Student: A tyrosine sits on a helix of our target, a PIN domain-containing protein from Euryarchaeota, in a site lined with hydrophobic and basic residues. How does the 64-residue minibinder meet it?

Target sequence: MIFIDASFFIAASIKKDQWHTRVLEILPEVTKQDKMTSIVVLSEAVTMVGSLAGGKMGARLYNYIIDNHEVKFVDKDLSTQAMNFFLKYDGVLSFADSVSLELMKQGKVDTIASFDSDFDKVEGIVRIH

Starting binder: YPLKNGETLRLRKIAEEDGIATLIVELTDPKGDEYVLAEAAIPADDRAAIAAFFQKEMDAVDNE

Predicted structure:
């Protein structure tokens, strides 16, 4: 099981993205695994692709994510628990990143596909990039 | 595969390891800009599953 971050979805979808070639190089390793993400990651990725490439492309990414990932939704309890990571890293990791970390912890997922190097500050996880 | 709106789709194998193909569906818009719509890991010898993967994406875009 691997957690997919918004930067990965965006880079995979858009050829002009600076990380696109790198995503294609690591995609074979990612695609062999069951994939998890969050509604918060989905929101960021779909919104960004929609802004860069138009509403149709955003909607296609939405459908792809829903059909091919375990998408975790965020309730009050999860958001409250995620604040432990937010406080631990003194707000260096965003609320969205803190939710990602809490979901990884609860799911016993130790690997994240992301181009955000702030995740390298987190002990016990491996960032694929 | 040409679509009604001037977009085209292409199935591409980007890797094959241990008999598993990593495939992507690429879209080119009328301006020539390129995007990836989907990816999958499918046994390289499972031609029916590979065809179904591409057909699913073609059908999804055609029904927009």
């Amino acid at each position: 099981m691997i957690f997919i971050d918004a930067s990965f979805f965006i880079a995979a979808s858009i050829k002009k993205d600076q990380w696109h070639t790198r995503v294609l190089e690591i995609l074979p390793e990612v695609t062999k695994q069951d994939k998890m993400t969050s509604i918060v990651v989905l929101s960021e990725a779909v919104t960004m692709v929609g802004s860069l490439a138009g509403g149709k492309m955003g909607a296609r990414l939405y459908n792809y994510i829903i059909d091919n990932h375990e998408v975790k939704f965020v309730d009050k309890d999860l958001s409250t628990q995620a604040m432990n990571f937010f406080l631990k890293y003194d707000g260096v990791l965003s609320f969205a990143d803190s939710v990602s970390l809490e979901l990884m912890k609860q799911g016993k997922v130790d690997t994240i596909a992301s181009f955000d190097s702030d995740f390298d500050k987190v002990e016990g996880i491996v960032r694929i990039h | 595969y040409p679509l009604k709106n001037g977009e085209t789709l292409r199935l591409r194998k980007i890797a094959e390891e241990d008999g598993i193909a990593t495939l992507i569906v690429e879209l080119t818009d009328p301006k020539g800009d390129e995007y990836v719509l989907a990816e999958a890991a499918i046994p390289a010898d499972d031609r029916a599953a590979i065809a179904a993967f591409f057909q699913k994406e073609m059908d999804a875009v055609d029904n927009e």

Tutor: Mainly through its third strand, where Ala38 and Glu39 touch that tyrosine, target Tyr64, and Tyr35 lies against target Ile14, Ala53 and Met57. All structures and outcomes here are computed predictions, untested by experiment. Each design is compared with the template, the best design so far.

Student: What about E39D? Binder Glu39 rests against target Leu27 and Tyr64 and hydrogen-bonds to the tyrosine.

Tutor: This design is predicted to bind better and becomes the template. Asp39 stops packing against Tyr64 but keeps that hydrogen bond and the Leu27 contact, adding a hydrogen bond to target Thr31 and a salt bridge to target Lys35. The shorter side chain may place its charge among more suitable partners.

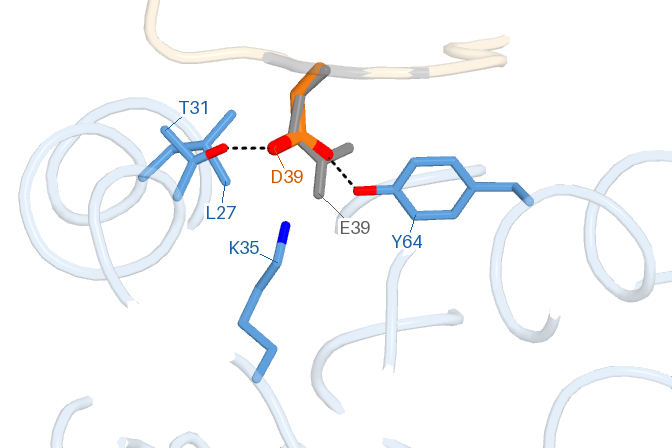
E39D beside target Leu27, Thr31, Lys35 and Tyr64, with the old side chain gray, the new one orange and target residues blue. Here and below, any dashes link polar atoms that lie close in one sampled model; the discussion ignores those that don't recur across predictions.

Student: R47D reverses a charge on the binder's helix, where Arg47 has no lasting contact with the target. What happens?

Tutor: Predicted affinity increases, and the substitution is carried forward. Asp47 makes no consistent contact either, so the interface does not explain the gain.

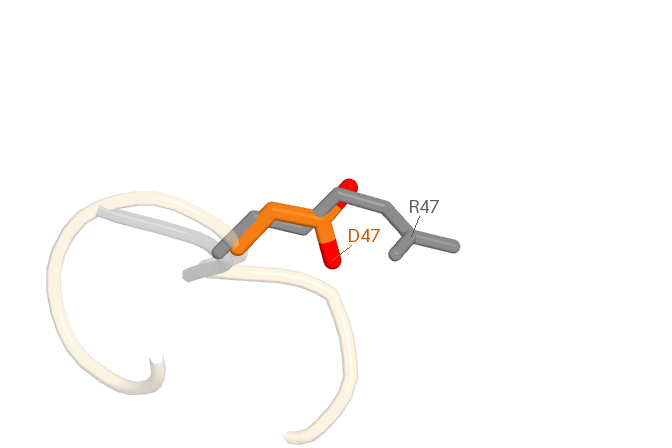
R47D, with no target residue near enough to draw.

Student: Glu7, on the binder's first strand, forms a salt bridge with target Arg60. How does E7D fare?

Tutor: It ranks lower, so Glu7 stays. Asp7 still pairs with Arg60, while binder Ala41 loses touch with target Lys32. A shorter reach might shift the binder, though that is only an inference.

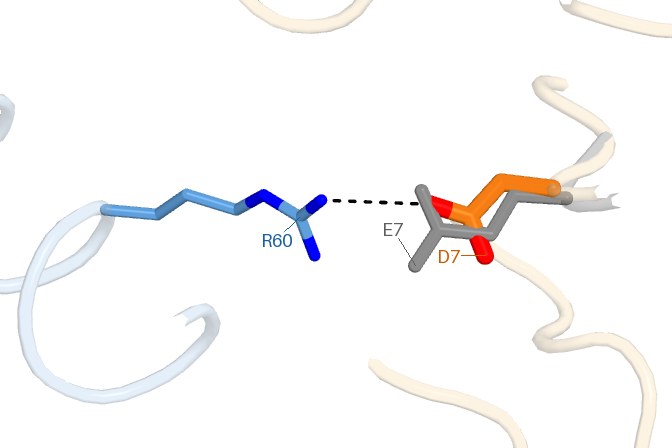
E7D with target Arg60.

Student: On the same strand, binder Ile14 sits against target Leu24 and Leu27. What does I14M do?

Tutor: The design is predicted to bind far worse and is set aside. Met14 touches Leu24 alone, and the backbone hydrogen bond between binder Val36 and target Ser13 disappears. Branched isoleucine probably fits these leucines more snugly than flexible methionine does.

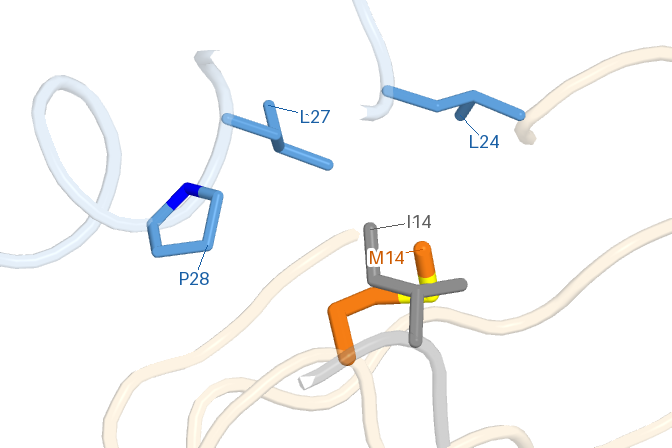
I14M with target Leu24, Leu27 and Pro28.

Student: And N5E? Asn5, in a binder loop, only grazes target Lys56 and Arg60.

Tutor: It ranks far lower, and Asn5 is retained. The variant has no reliable placement on the target, so there are no contacts to explain the drop. An acid near basic residues looks attractive, but nearby charge alone is a poor guide.

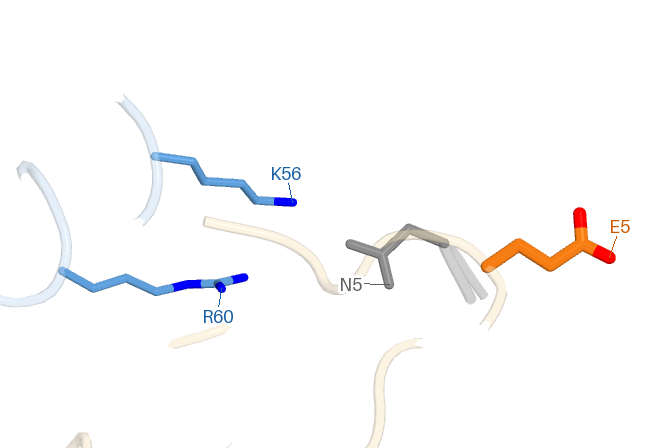
N5E with target Lys56 and Arg60.

Student: A41N enlarges a residue of the binder's third strand that touches target Thr31 and Lys32. What follows?

Tutor: Predicted affinity decreases, so the template keeps alanine. Asn41 holds on to Thr31 only. Binder Ile24 gains a contact with target Leu24, but binder Thr22 loses target Leu27 and binder Ala38 loses target Tyr64. The larger, polar side chain may nudge the sheet out of position.

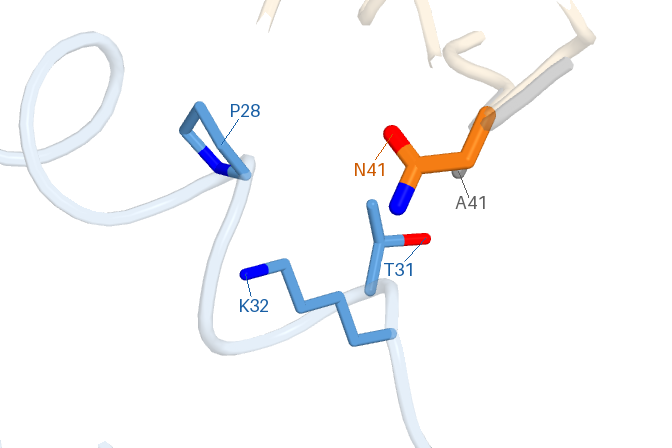
A41N with target Pro28, Thr31 and Lys32.

Student: Binder Leu37, also on that strand, lies against target Met57 and Arg60. What about L37D?

Tutor: It is expected to hurt greatly and is dropped. No trustworthy bound arrangement emerges. Aspartate could in principle pair with arginine, but it likely sacrifices hydrophobic packing against the methionine and the arginine's carbon chain.

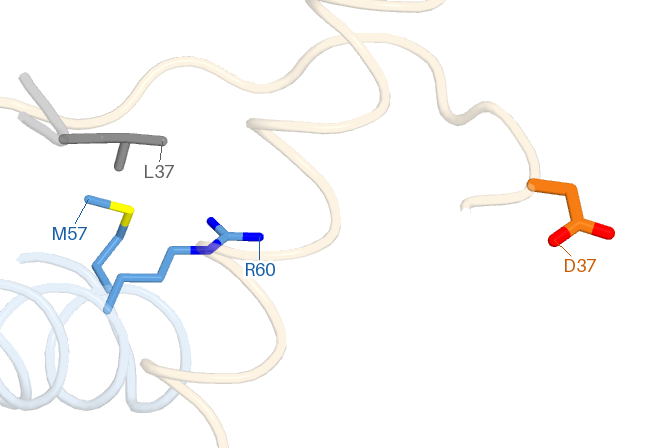
L37D laid onto the earlier design's pose, with target Met57 and Arg60.

Student: Binder Asp39 touches target Leu27 and hydrogen-bonds to Thr31 and Tyr64. How does D39W compare?

Tutor: It is expected to enhance affinity, and this design becomes the template. Trp39 nestles against target Phe9, Ala12, Leu27, Thr31 and Tyr64, with hydrogen bonding to Tyr64 that also involves the binder's backbone. Elsewhere, binder Lys56 gains a salt bridge to target Asp67. The large indole ring appears to fill a hydrophobic pocket that both acids leave mostly empty.

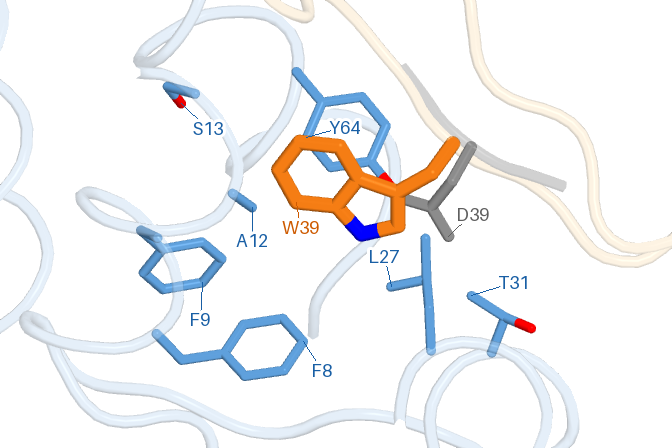
D39W with target Phe8, Phe9, Ala12, Ser13, Leu27, Thr31 and Tyr64.

Student: Binder Val36 meets target Ser13 through a hydrogen bond between their backbones. What does V36L change?

Tutor: The design is predicted to bind worse, so valine stays. Leu36 preserves that bond and reaches target Ala12 and His20, while binder Glu64 stops packing against target Arg60. The added contacts don't explain the decline, though valine's greater preference for strands may matter.

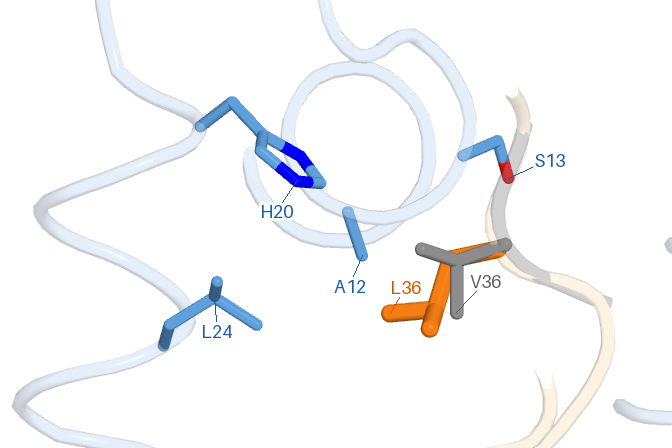
V36L with target Ala12, Ser13, His20 and Leu24.

Student: What about E7D on the template carrying Trp39? Binder Glu7 still pairs with target Arg60.

Tutor: This time it ranks about level, and the template stands. Asp7 maintains the salt bridge, and binder Trp39 picks up target Phe8. Either acid can reach the arginine, so the cost of shortening seems to depend on the rest of the binder.

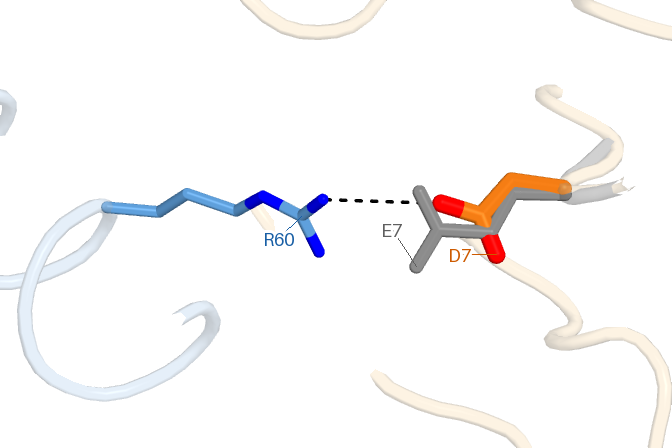
E7D on the Trp39 template, with target Arg60.

Student: The binder's own Leu27, on its second strand, just brushes target Met57 and Arg60. How does L27D do?

Tutor: Predicted affinity is essentially unchanged, and leucine is kept. Asp27 forms a salt bridge with Arg60, but that attraction may only offset the cost of removing leucine and drawing charged groups out of water.

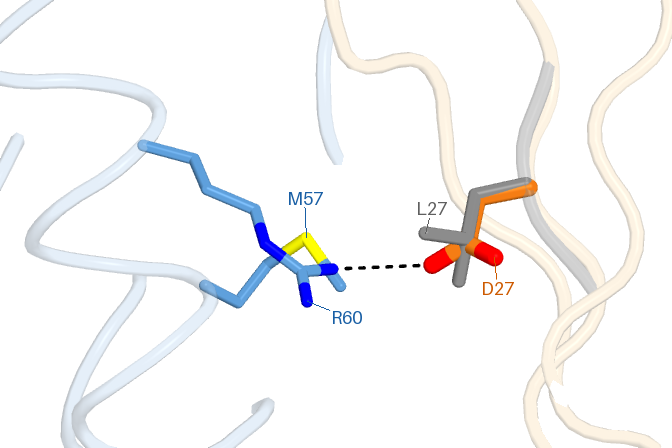
L27D with target Met57 and Arg60.

Student: And I14M on this template, where binder Ile14 again contacts target Leu24 and Leu27?

Tutor: It is expected to reduce affinity, so isoleucine remains. Met14 again keeps Leu24 and misses Leu27. The same loss in both backgrounds suggests that shape matters here as well as hydrophobicity.

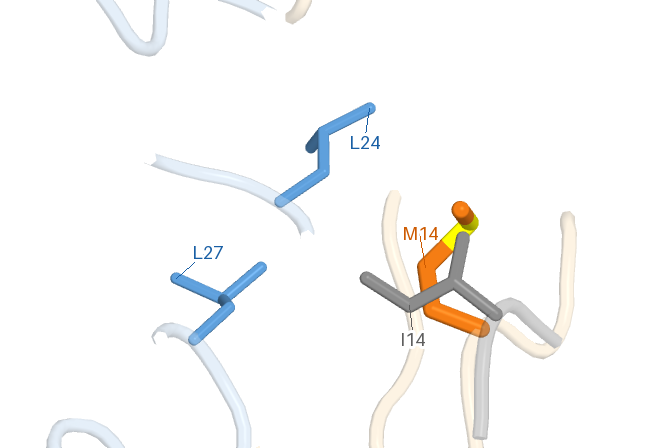
I14M on the Trp39 template, with target Leu24 and Leu27.

Student: L27Q puts a neutral amide in place of binder Leu27, with its glancing contacts to target Met57 and Arg60. What is the result?

Tutor: Predicted affinity decreases sharply, and the substitution is discarded. Gln27 hydrogen-bonds to Arg60, which doesn't account for such a fall. Nor can losing leucine be the whole reason, since aspartate is tolerated here.

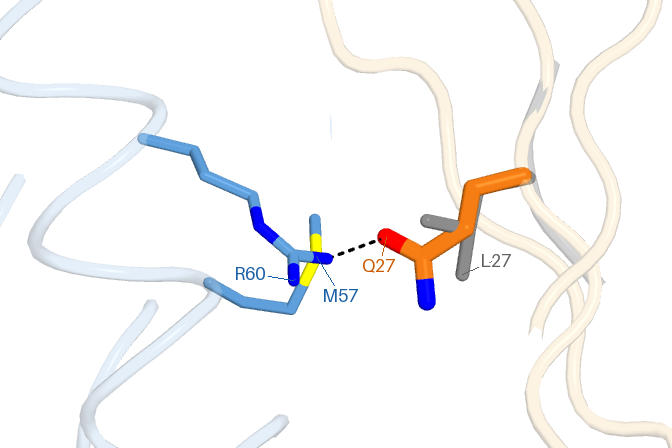
L27Q with target Met57 and Arg60.

Student: W39Y exchanges aromatic rings where binder Trp39 contacts target Phe9, Ala12, Leu27, Thr31 and Tyr64. Does it matter?

Tutor: The design is predicted to bind about as well, and the template keeps tryptophan. Tyr39 loses Phe9 and the side-chain hydrogen bond to Tyr64, but retains the other packing and the backbone hydrogen bond. A large aromatic ring seems to be the shared requirement.

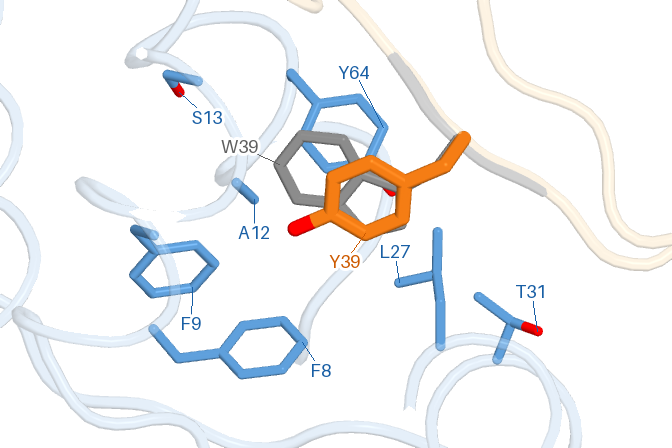
W39Y with target Phe8, Phe9, Ala12, Ser13, Leu27, Thr31 and Tyr64.

Student: Thr22, on the binder's second strand, rests on target Leu27 and Pro28. What about T22Y?

Tutor: That is expected to hurt, so threonine stays. Tyr22 keeps Pro28 and reaches target Lys32 but gives up Leu27. The ring may be too bulky to sit where threonine does.

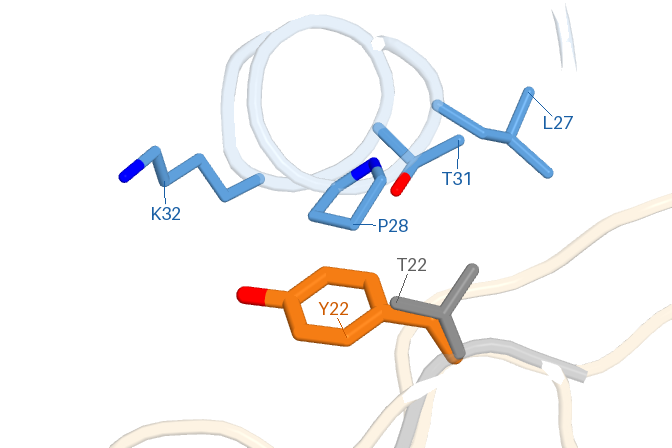
T22Y with target Leu27, Pro28, Thr31 and Lys32.

Student: Nearby, binder Ile20 leans on target Lys32. How does I20E fare?

Tutor: It ranks about the same and is not adopted. Glu20 scarcely reaches the lysine and forms no steady salt bridge. Packing is also lost between binder Trp39 and target Thr31, and between binder Glu64 and target Arg60, which suggests some slack in these contacts.

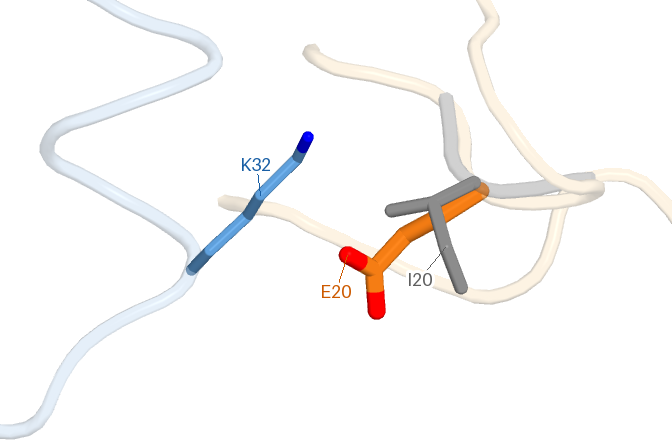
I20E with target Lys32.

Student: Y1N alters the binder's N-terminal loop, where Tyr1 has no persistent target contact. What happens?

Tutor: The design ranks higher and becomes the template. Asn1 has no persistent contact either, although binder Trp39 now touches target Phe8. That contact also appears with E7D without a benefit, so the cause remains unclear.

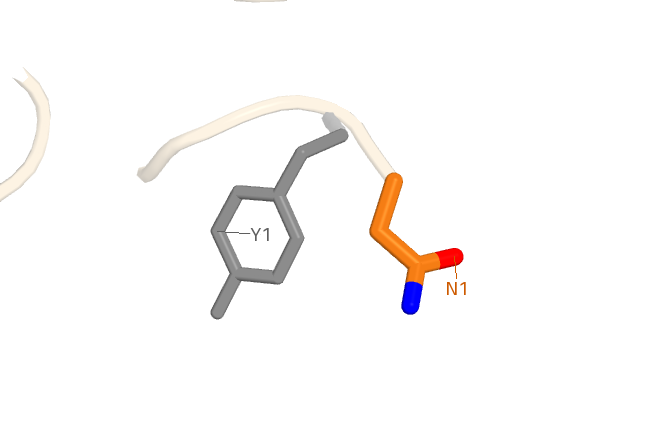
Y1N, with no target residue near enough to draw.

Student: Which design is best overall?

Tutor: This one, which differs from the start by Y1N, E39W and R47D, with position 39 changing by way of aspartate. It is predicted to bind far better than the starting binder, and its interface is modelled with confidence.

Final binder: NPLKNGETLRLRKIAEEDGIATLIVELTDPKGDEYVLAWAAIPADDDAAIAAFFQKEMDAVDNE

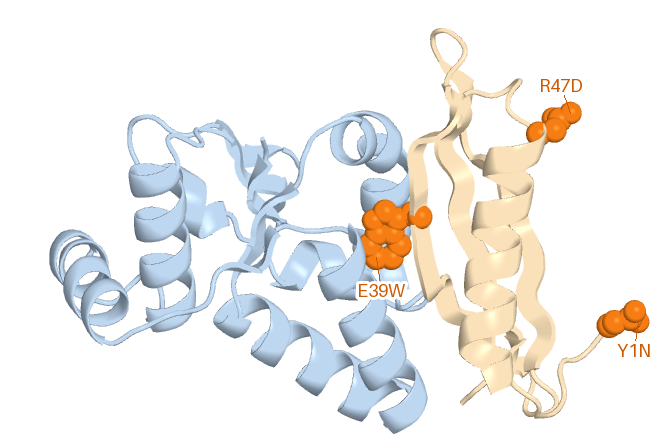
The whole final complex, with the target pale blue, the binder pale orange and side chains that differ from the start as orange spheres.

Student: So what does this target want from a binder?

Tutor: The predictions favor an interface built around the binder's third strand. Position 39 does best with a large aromatic, tryptophan or tyrosine, against target Ala12, Leu27, Thr31 and Tyr64. Along that strand, the favored design has Tyr35 and hydrophobic Leu37 on target Met57, Val36 bonded through its backbone to target Ser13, and small Ala41 beside target Thr31.

On the other strands, the predictions prefer compact, branched Ile14 and Thr22, both touching target Leu27. Salt bridges surround this core, joining binder Glu7 and Glu64 to target Arg60, binder Glu26 and Glu34 to target Lys15, and binder Glu17 to target Lys32. Binder Asn1 and Asp47 are favored too, for reasons the contacts don't reveal.

In the binder, the predictions argue most strongly against an acid at 5 or 37, methionine at 14 and glutamine at 27, and also against the bulkier residues tried at 22, 36 and 41. Simply adding acids near the target's basic residues brings no predicted gain, so the better bet is to fill the pocket beside target Tyr64 while preserving the close packing around it.